# Side-chain replacements in a minibinder for a gene transfer agent family protein

The target was a gene transfer agent family protein from Methylocystaceae.

Target sequence: MPQTCIHADLAGRRRKFELRLGEIGELERLCNAGIGAIYMRLVSMQWRNDDIRETIRLGLMGGGASEPDATMVVMRYIDPEPKGRHLALAASILSACIEGAPEGNAEGEGPKSDASETSPPSTKSAAPSA

Starting binder sequence: QFVPESLLSPDELVDRRAHLRVVDRALAYFYRIGIMTARQRRAYRRFRRLEGTPEGPAARERVLAHFRE

The two are predicted to dock like this:
């Protein structure tokens, strides 16, 4: 079954992003559009600020961050930067939600975590990450 | 719409390339699930032929332009 999460660096930390059912509903409400339309806007360079900002914020929450922490991350590291800086991340979060996370040439390439070992057994043993 | 790569800082170039990988994946998906119009499909097939050549980036942009119409 394809994964719907991705791991990516943001502000010097490897973080998990995922849009689950609750996050999808909130994203669509905040952006006043279905996730297909939001994705299309990101791909075709017709995006609005909230398409990027809210995708990342809600993706952090679906990946396990608390709402205050996710809000702080976007306020500190997304809001003050040019929006093109984070376009790829937002598009990747939606891509995983809509198409499933890519497993192609990234098998076994999950986050470049320091853990690096598979000895700790319960790290998502089948977690292909982009 | 896309600034030429020669005008990008190294960090901006990394960001651009990451975004274009998602774009290319999305376009392939749209083509596969059959939501492209005939014009979009023709432009996409042309882009696929020109991928990796100097004309590739312009061909990609033409596909995206048809999605904006």
């Amino acid at each position: 079954m394809p994964q719907t999460c991705i791991h990516a660096d943001l502000a010097g930390r490897r973080r998990k992003f995922e849009l689950r059912l609750g996050e999808i509903g909130e994203l669509e409400r905040l952006c006043n559009a279905g996730i297909g339309a939001i994705y299309m806007r990101l791909v075709s360079m017709q995006w609005r600020n909230d398409d990027i900002r809210e995708t990342i914020r809600l993706g952090l929450m679906g990946g396990g961050a608390s709402e205050p922490d996710a809000t702080m991350v976007v306020m500190r590291y997304i809001d003050p930067e040019p929006k093109g800086r984070h376009l790829a991340l937002a598009a990747s979060i939606l891509s995983a939600c809509i198409e499933g996370a890519p497993e192609g040439n990234a098998e076994g390439e999950g986050p470049k975590s320091d853990a690096s070992e598979t000895s700790p057994p319960s790290t998502k043993s089948a977690a292909p990450s982009a | 719409q896309f600034v030429p790569e020669s005008l990008l800082s190294p960090d901006e170039l990394v960001d651009r390339r990451a975004h274009l990988r998602v774009v290319d994946r999305a376009l392939a998906y749209f083509y596969r699930i059959g939501i492209m119009t005939a014009r979009q499909r023709r432009a996409y097939r042309r882009f696929r032929r020109l991928e990796g050549t100097p004309e590739g980036p312009a061909a990609r942009e033409r596909v995206l332009a048809h999605f904006r119409e």

All structures and effects on binding were computed, and none was measured.

## Trial 1: F2Y/V22L

F2Y/V22L greatly reduced predicted binding relative to the starting design. The binder's loop residue F2 had rested on target M45, and V22 in helix 1 on target A91 and S92. The variant could not be placed reliably. Leucine may have been too large for that spot, although the hydroxyl added at position 2 could also have mattered.

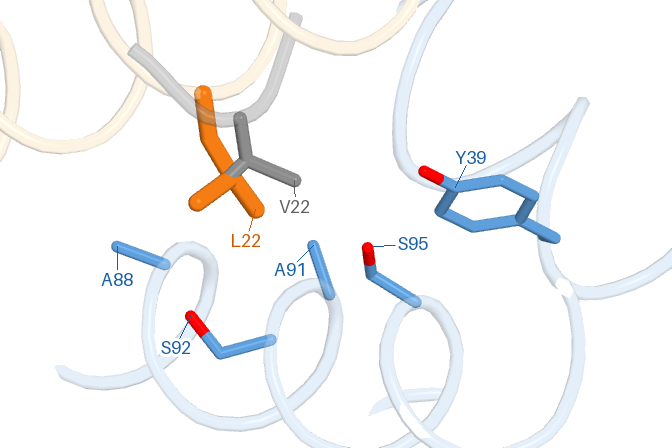
V22L near target A91 and S92, with the old side chain gray, the new one orange and target residues blue. Here and below, any dashes link polar atoms that lie close in one sampled model; the text goes by what most predictions agree on, which may be fewer bonds.

## Trial 2: R25H/Y29E

The predicted effect of R25H/Y29E was strongly negative. In binder helix 1, R25 had lain against target P102 and Y29 against target E99. No dependable binding geometry emerged, but charge repulsion between the new glutamate and target E99 was a plausible contributor.

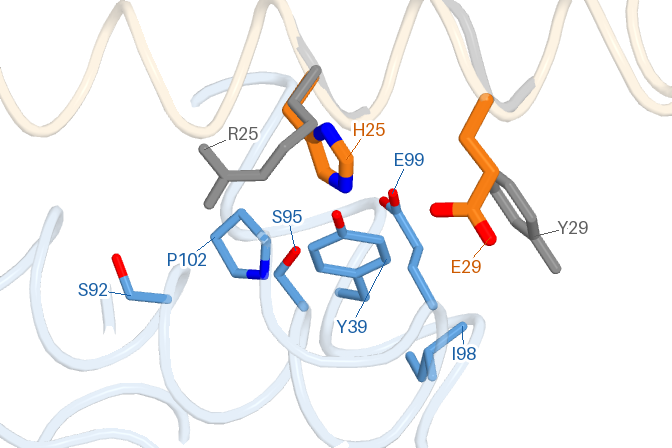
R25H/Y29E overlaid on the earlier pose, beside target E99 and P102.

## Trial 3: H19F/A58R

H19F/A58R greatly improved predicted binding and became the running best. In binder helix 1, H19 had touched target L87 and A88. Phenylalanine kept those contacts and also reached target L42, V43, M45 and A91, suggesting that a nonpolar ring suited this hydrophobic pocket better than polar histidine.

Position 58 in helix 3 made no lasting target contact before or after, and binder D15 stopped packing against target R85 while keeping their salt bridge. Pocket filling was the likelier explanation for the gain, but neither replacement was tested alone.

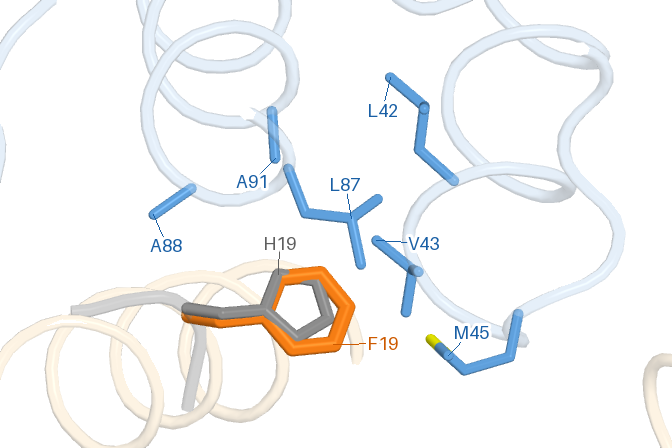
H19F among target L42, V43, M45, L87, A88 and A91.

## Trial 4: D15E/F19Y

By the score, D15E/F19Y was inferior to the running best. Binder position 15, in helix 1, exchanged its salt bridge to target R85 for simple packing. Y19 formed hydrogen bonds to the backbone of target L42 and V43 but lost target A91. Those bonds may not have repaid the cost of burying a hydroxyl.

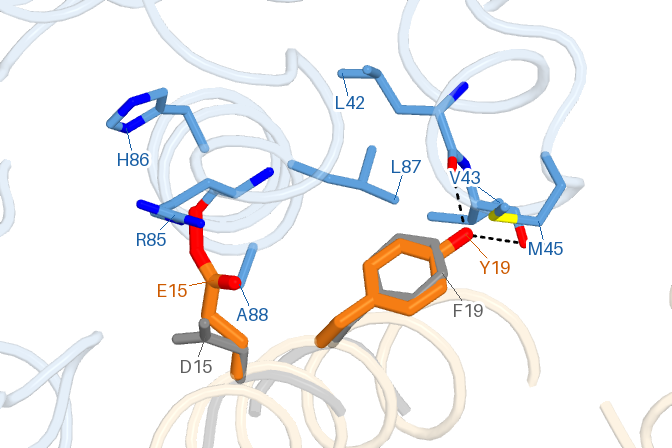
D15E/F19Y with target L42, V43, R85 and L87.

## Trial 5: R25Y/L64F/R68L

R25Y/L64F/R68L was much less likely to bind, by the model. In the running best, R25 formed a salt bridge with target E99 and hydrogen bonds to target S95 and the G100 backbone. Of these, tyrosine kept only the backbone bond.

In helix 3, F64 touched target V43 and S44 as leucine had, whereas L68 lost arginine's packing and backbone hydrogen bond at target S44. Binder F19 also lost target A91. The missing polar interactions offered a possible explanation.

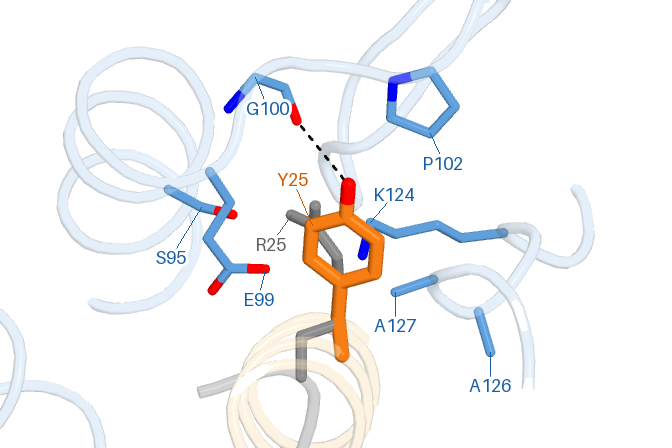
R25Y beside target S95, E99, G100 and P102.

## Trial 6: R21H/F67T

Predicted binding fell sharply with R21H/F67T. Binder R21, in helix 1, had no stable partner on the target, while F67 in helix 3 had leaned on target M40. Losing the contact between ring and methionine may have hurt, but the variant's placement was too uncertain to tell.

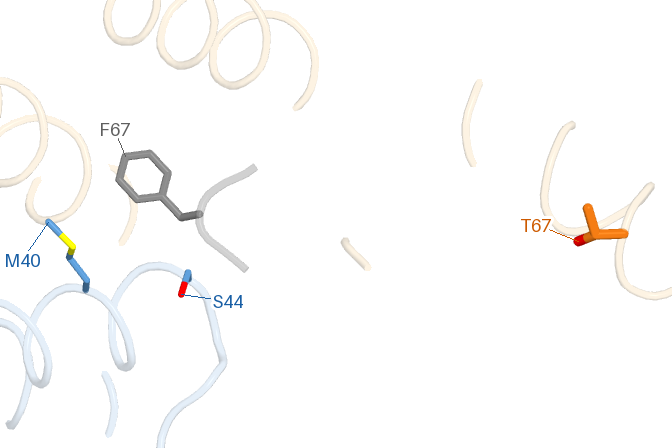
F67T overlaid on the earlier pose, near target M40 and S44.

## Trial 7: F19H/R68Q

F19H/R68Q had a large negative predicted effect, and the model found no convincing complex. The pair put polar histidine back at the binder's pocket position and shortened the side chain that had reached target S44 and Q46. Either could have weakened the modelled interface.

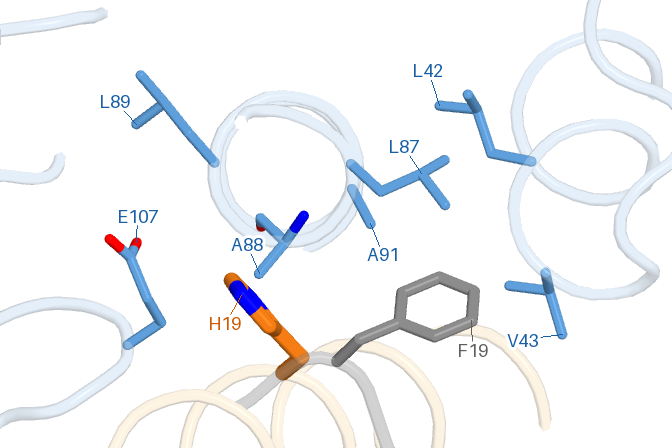
F19H overlaid on the earlier pose, among target L42, V43, L87 and A91.

## Trial 8: F19L/V22S/A26W

F19L/V22S/A26W was far inferior by the score. In binder helix 1, it shrank the pocket residue, made the contact with target A91 and S92 polar, and put tryptophan where alanine had fitted against target Y39 and V43. Lost packing and crowding were both plausible, though no trustworthy pose was available to distinguish them.

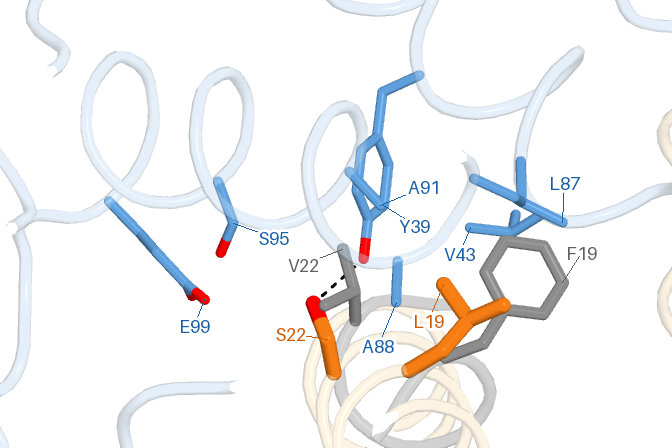
F19L/V22S with target V43, L87, A88 and A91.

## Trial 9: F19G/Y29H/L64D

The model rated F19G/Y29H/L64D much less likely to bind and left its orientation unresolved. Glycine removed the binder's pocket-filling side chain, histidine replaced a tyrosine lying on target I98 and E99, and aspartate introduced charge where leucine had met target V43 and S44. Each could have cost nonpolar contact, and glycine may also have destabilized helix 1.

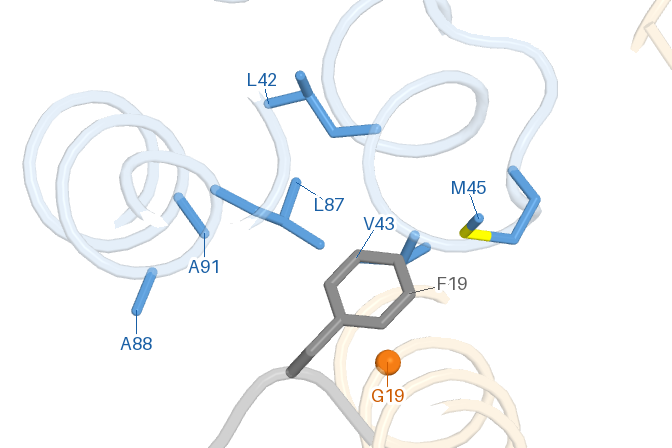
F19G with target L42, V43, M45 and L87.

## Trial 10: R21Q/F67R

With R21Q/F67R, predicted binding was greatly reduced. Of the original binder residues, only F67 had consistently touched the target, at M40. The variant had no well-defined pose, so its contacts could not explain the decline.

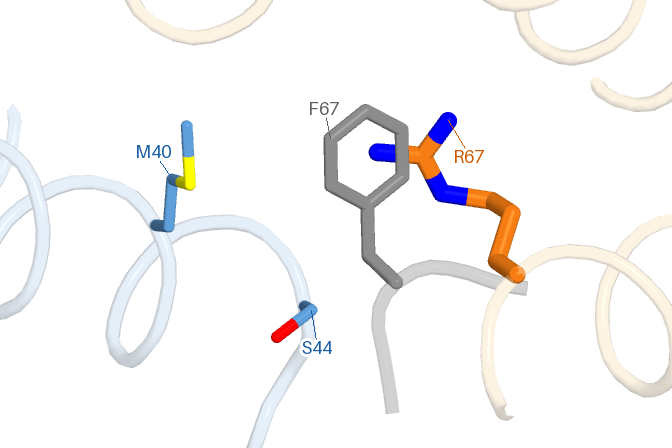
F67R overlaid on the earlier pose, near target M40 and S44.

## Trial 11: A18Q/L64K

The predicted effect of A18Q/L64K was strongly negative. Q18 in binder helix 1 packed against target A88, which alanine had only grazed, but K64 gave up leucine's contacts with target V43 and S44.

The binder shifted, bringing its Y44 to the target V43 backbone and its R48 to target M45. Meanwhile, F19 lost target A91, F67 lost target M40, and R68 lost its hydrogen bond to target S44. A charge at position 64 may have been poorly suited to the nonpolar target V43.

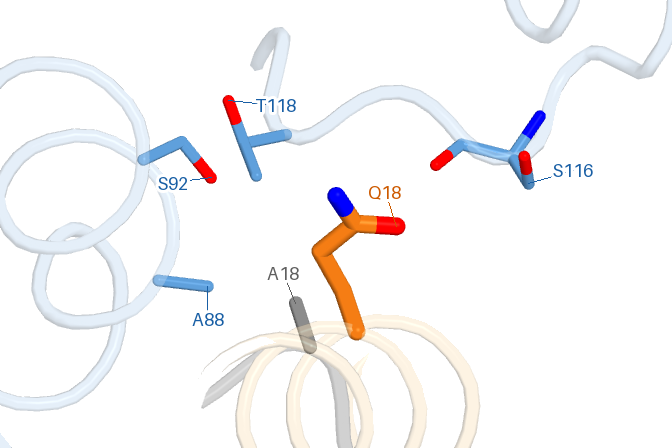
A18Q near target A88 and S92, with the old binder overlaid on the new pose.

## Trial 12: V14E/F19Y/R68H

V14E/F19Y/R68H scored far below the running best. Position 14 in binder helix 1 remained without a steady contact. Y19 again bonded to the backbone of target L42 and V43 and lost target A91, while H68 hydrogen-bonded to target S44.

As the binder moved, D15 gained packing against target R85, but R25 lost its salt bridge to target E99 and A26 left target V43. The added hydrogen bonds apparently did not offset these losses.

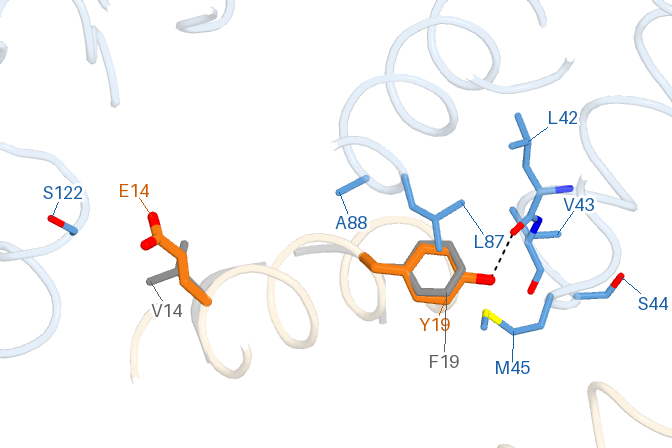
V14E/F19Y with target L42, V43, M45 and L87.

## Trial 13: F19V/V22T/L64T

F19V/V22T/L64T made binding much less likely, by the model, and gave no reliable arrangement of the chains. Valine was probably too short to span the target pocket. The threonines also added polarity where the binder had presented nonpolar side chains to target A91 and V43.

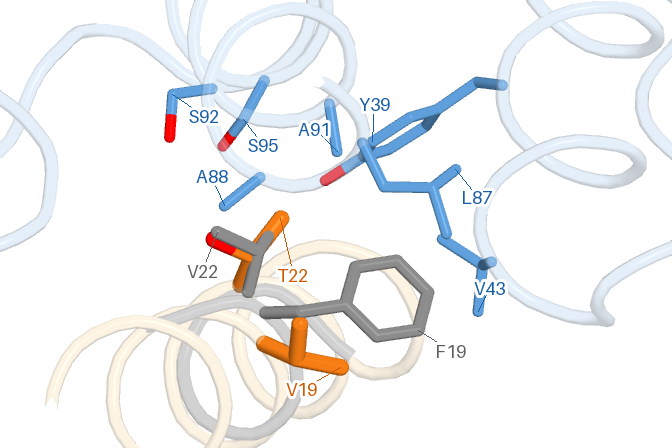
F19V/V22T overlaid on the earlier pose, near target V43, L87, A91 and S92.

## Trial 14: S6E/D15Q/R48K

S6E/D15Q/R48K improved predicted binding and was carried forward as the running best. Binder positions 6, in a loop, and 48, in helix 2, had no persistent target contact before or after. Q15 gave up aspartate's salt bridge to target R85 and only brushed target R85 and A88. The contacts did not explain the gain, though they suggested that this salt bridge was dispensable.

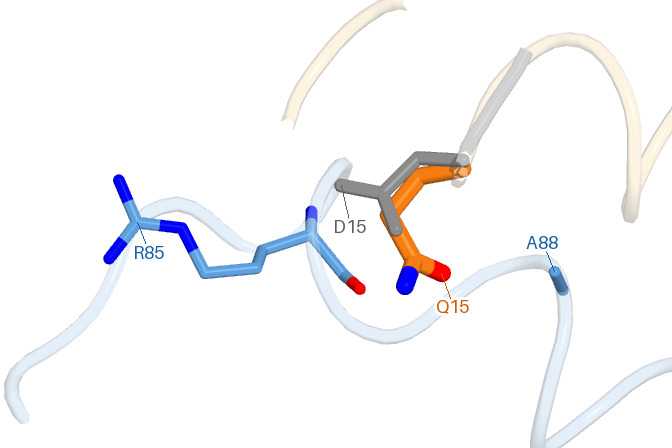
D15Q beside target R85 and A88.

## Trial 15: F19Y/V22T/R25H

Against the new running best, F19Y/V22T/R25H greatly reduced predicted binding. In a shifted pose, Y19 bonded to the backbone of target L42 and V43 but no longer packed against them, and T22 lost target S92. H25 merely skimmed target E99, probably lacking the reach and steady positive charge behind arginine's network with target S95, E99 and G100.

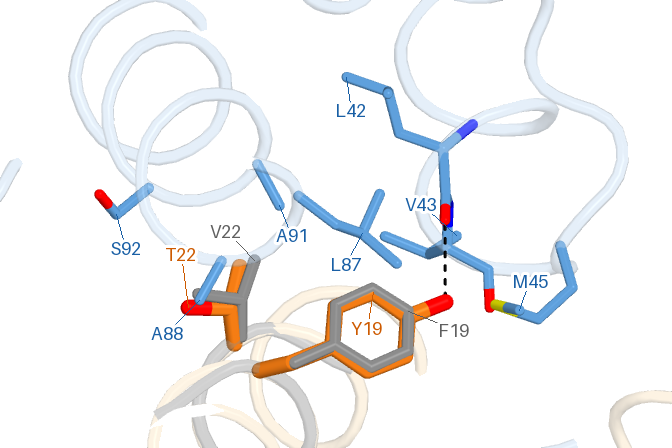
F19Y/V22T near target L42, V43, A91 and S92, with the old binder overlaid on the new pose.

## Trial 16: A18W/F19M/V23I

A18W/F19M/V23I left predicted binding essentially unchanged and was not kept. W18 spread across target A88, L89, S92 and E109 through P111, hydrogen-bonding to S92 and E109. M19 held only the L87, A88 and A91 side of the target pocket, and I23, also in helix 1, touched target V43 as valine had.

Binder V14 gained contact with target P111, and R25 gained a salt bridge to target E109. The new contacts may have balanced a less completely filled pocket.

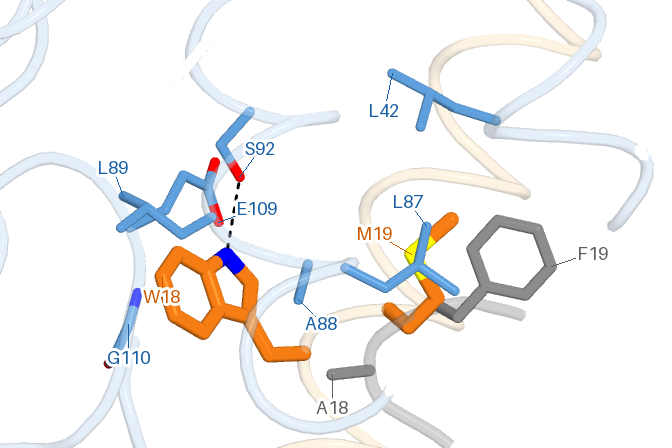
A18W/F19M with target L87, A88, L89, S92 and E109.

## Trial 17: A18Y/R25S/L64F

By the score, A18Y/R25S/L64F was far inferior. Y18 packed against target A88 and S92 and hydrogen-bonded to the latter, while F64 added contact with target S44. However, S25 replaced arginine's network with just a hydrogen bond to target E99, the binder moved, and R68 stopped packing against target S44. The losses appeared to outweigh the added aromatic contacts.

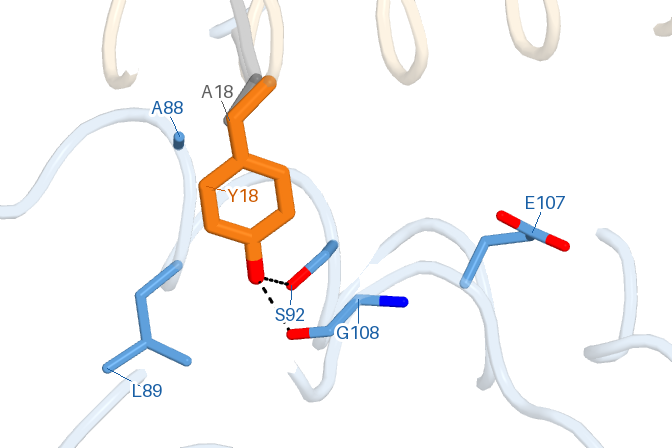
A18Y beside target A88, L89 and S92.

## Trial 18: R25K/F67T/R68H

R25K/F67T/R68H had a negative predicted effect. K25 touched target E99 but formed its salt bridge with target E107, losing arginine's hydrogen bonds. T67 left target M40 and bonded to target S44, while H68 retained only target Q46. Positive charge alone did not seem to reproduce arginine's contacts at position 25, although the helix 3 replacements could equally have caused the decline.

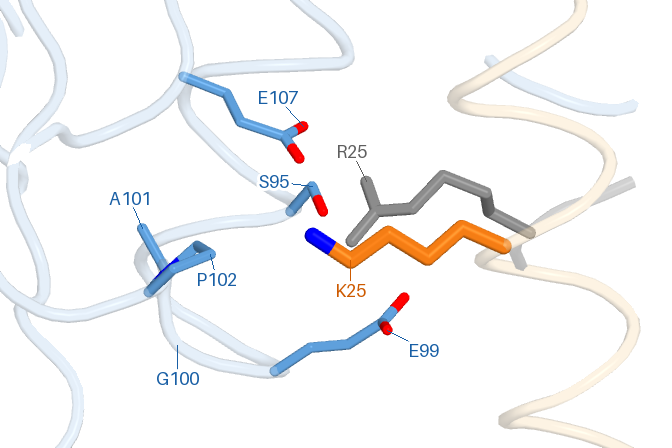
R25K with target S95, E99, G100 and E107.

## Trial 19: I35A/F67R

Predicted binding was reduced by I35A/F67R. Alanine removed a glancing contact between binder loop residue I35 and target M40, while R67 still lay against that methionine. The pose changed, with binder A18 reaching target P111 and L64 leaving target V43. Charged arginine may have been a poorer partner for methionine than phenylalanine, but its effect was not isolated.

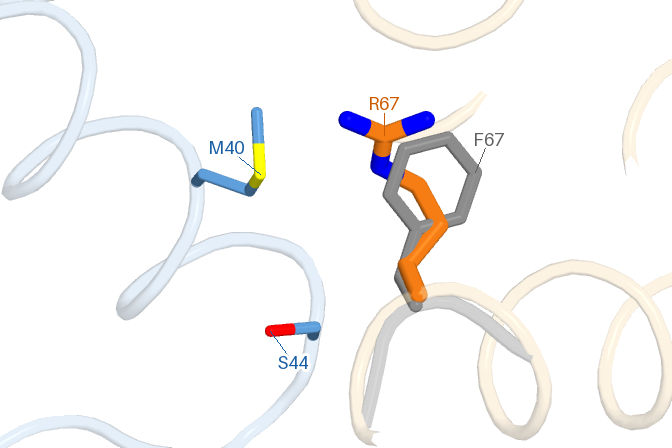
F67R near target M40 and S44, with the old binder overlaid on the new pose.

## Final design: S6E/D15Q/H19F/R48K/A58R

The best design overall came from trial 14 and included the replacements from trial 3. It was far superior to the starting design by the score, and its interface was predicted with confidence.

Final binder sequence: QFVPEELLSPDELVQRRAFLRVVDRALAYFYRIGIMTARQRRAYRRFKRLEGTPEGPRARERVLAHFRE

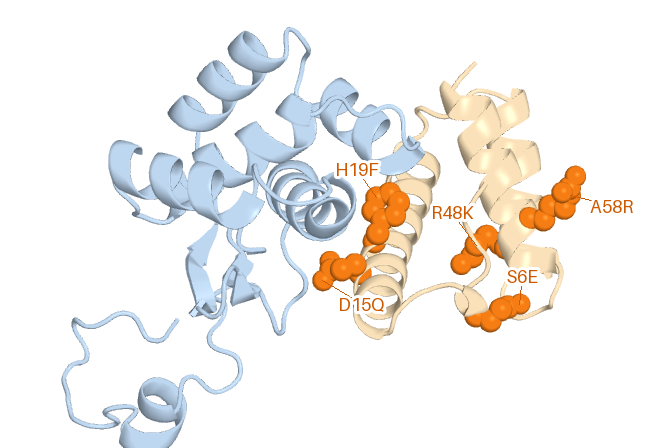
The whole final complex, with the target pale blue, the binder pale orange and side chains that differ from the start as orange spheres.

## What the target wants from a binder

The predictions favored a hydrophobic interface centered on binder helix 1, with phenylalanine at position 19 filling the pocket of target L42, V43, M45, L87, A88 and A91. Compact nonpolar residues sat nearby, with V22 on target A91 and S92, V23 on target V43, and A26 on target Y39 and V43. The binder's aromatic Y29 covered target I98 and E99, and its F30 covered target Y39 and M40. From helix 3, nonpolar L64 and F67 met target V43 and M40, respectively.

Long arginine side chains supplied the favored polar contacts, R25 with target S95, E99 and G100, and R68 with the backbone of target S44. A salt bridge to target R85 did not appear necessary.

The predictions disfavored designs with polar or small residues at position 19, including tyrosine despite its extra hydrogen bonds. Methionine there broke even, but only in a variant that also carried W18 and I23. Designs that replaced V22, R25 or R68, or put polar or charged residues at 64 or 67, also fared worse. Because every trial combined replacements, these preferences for individual positions remained inferences.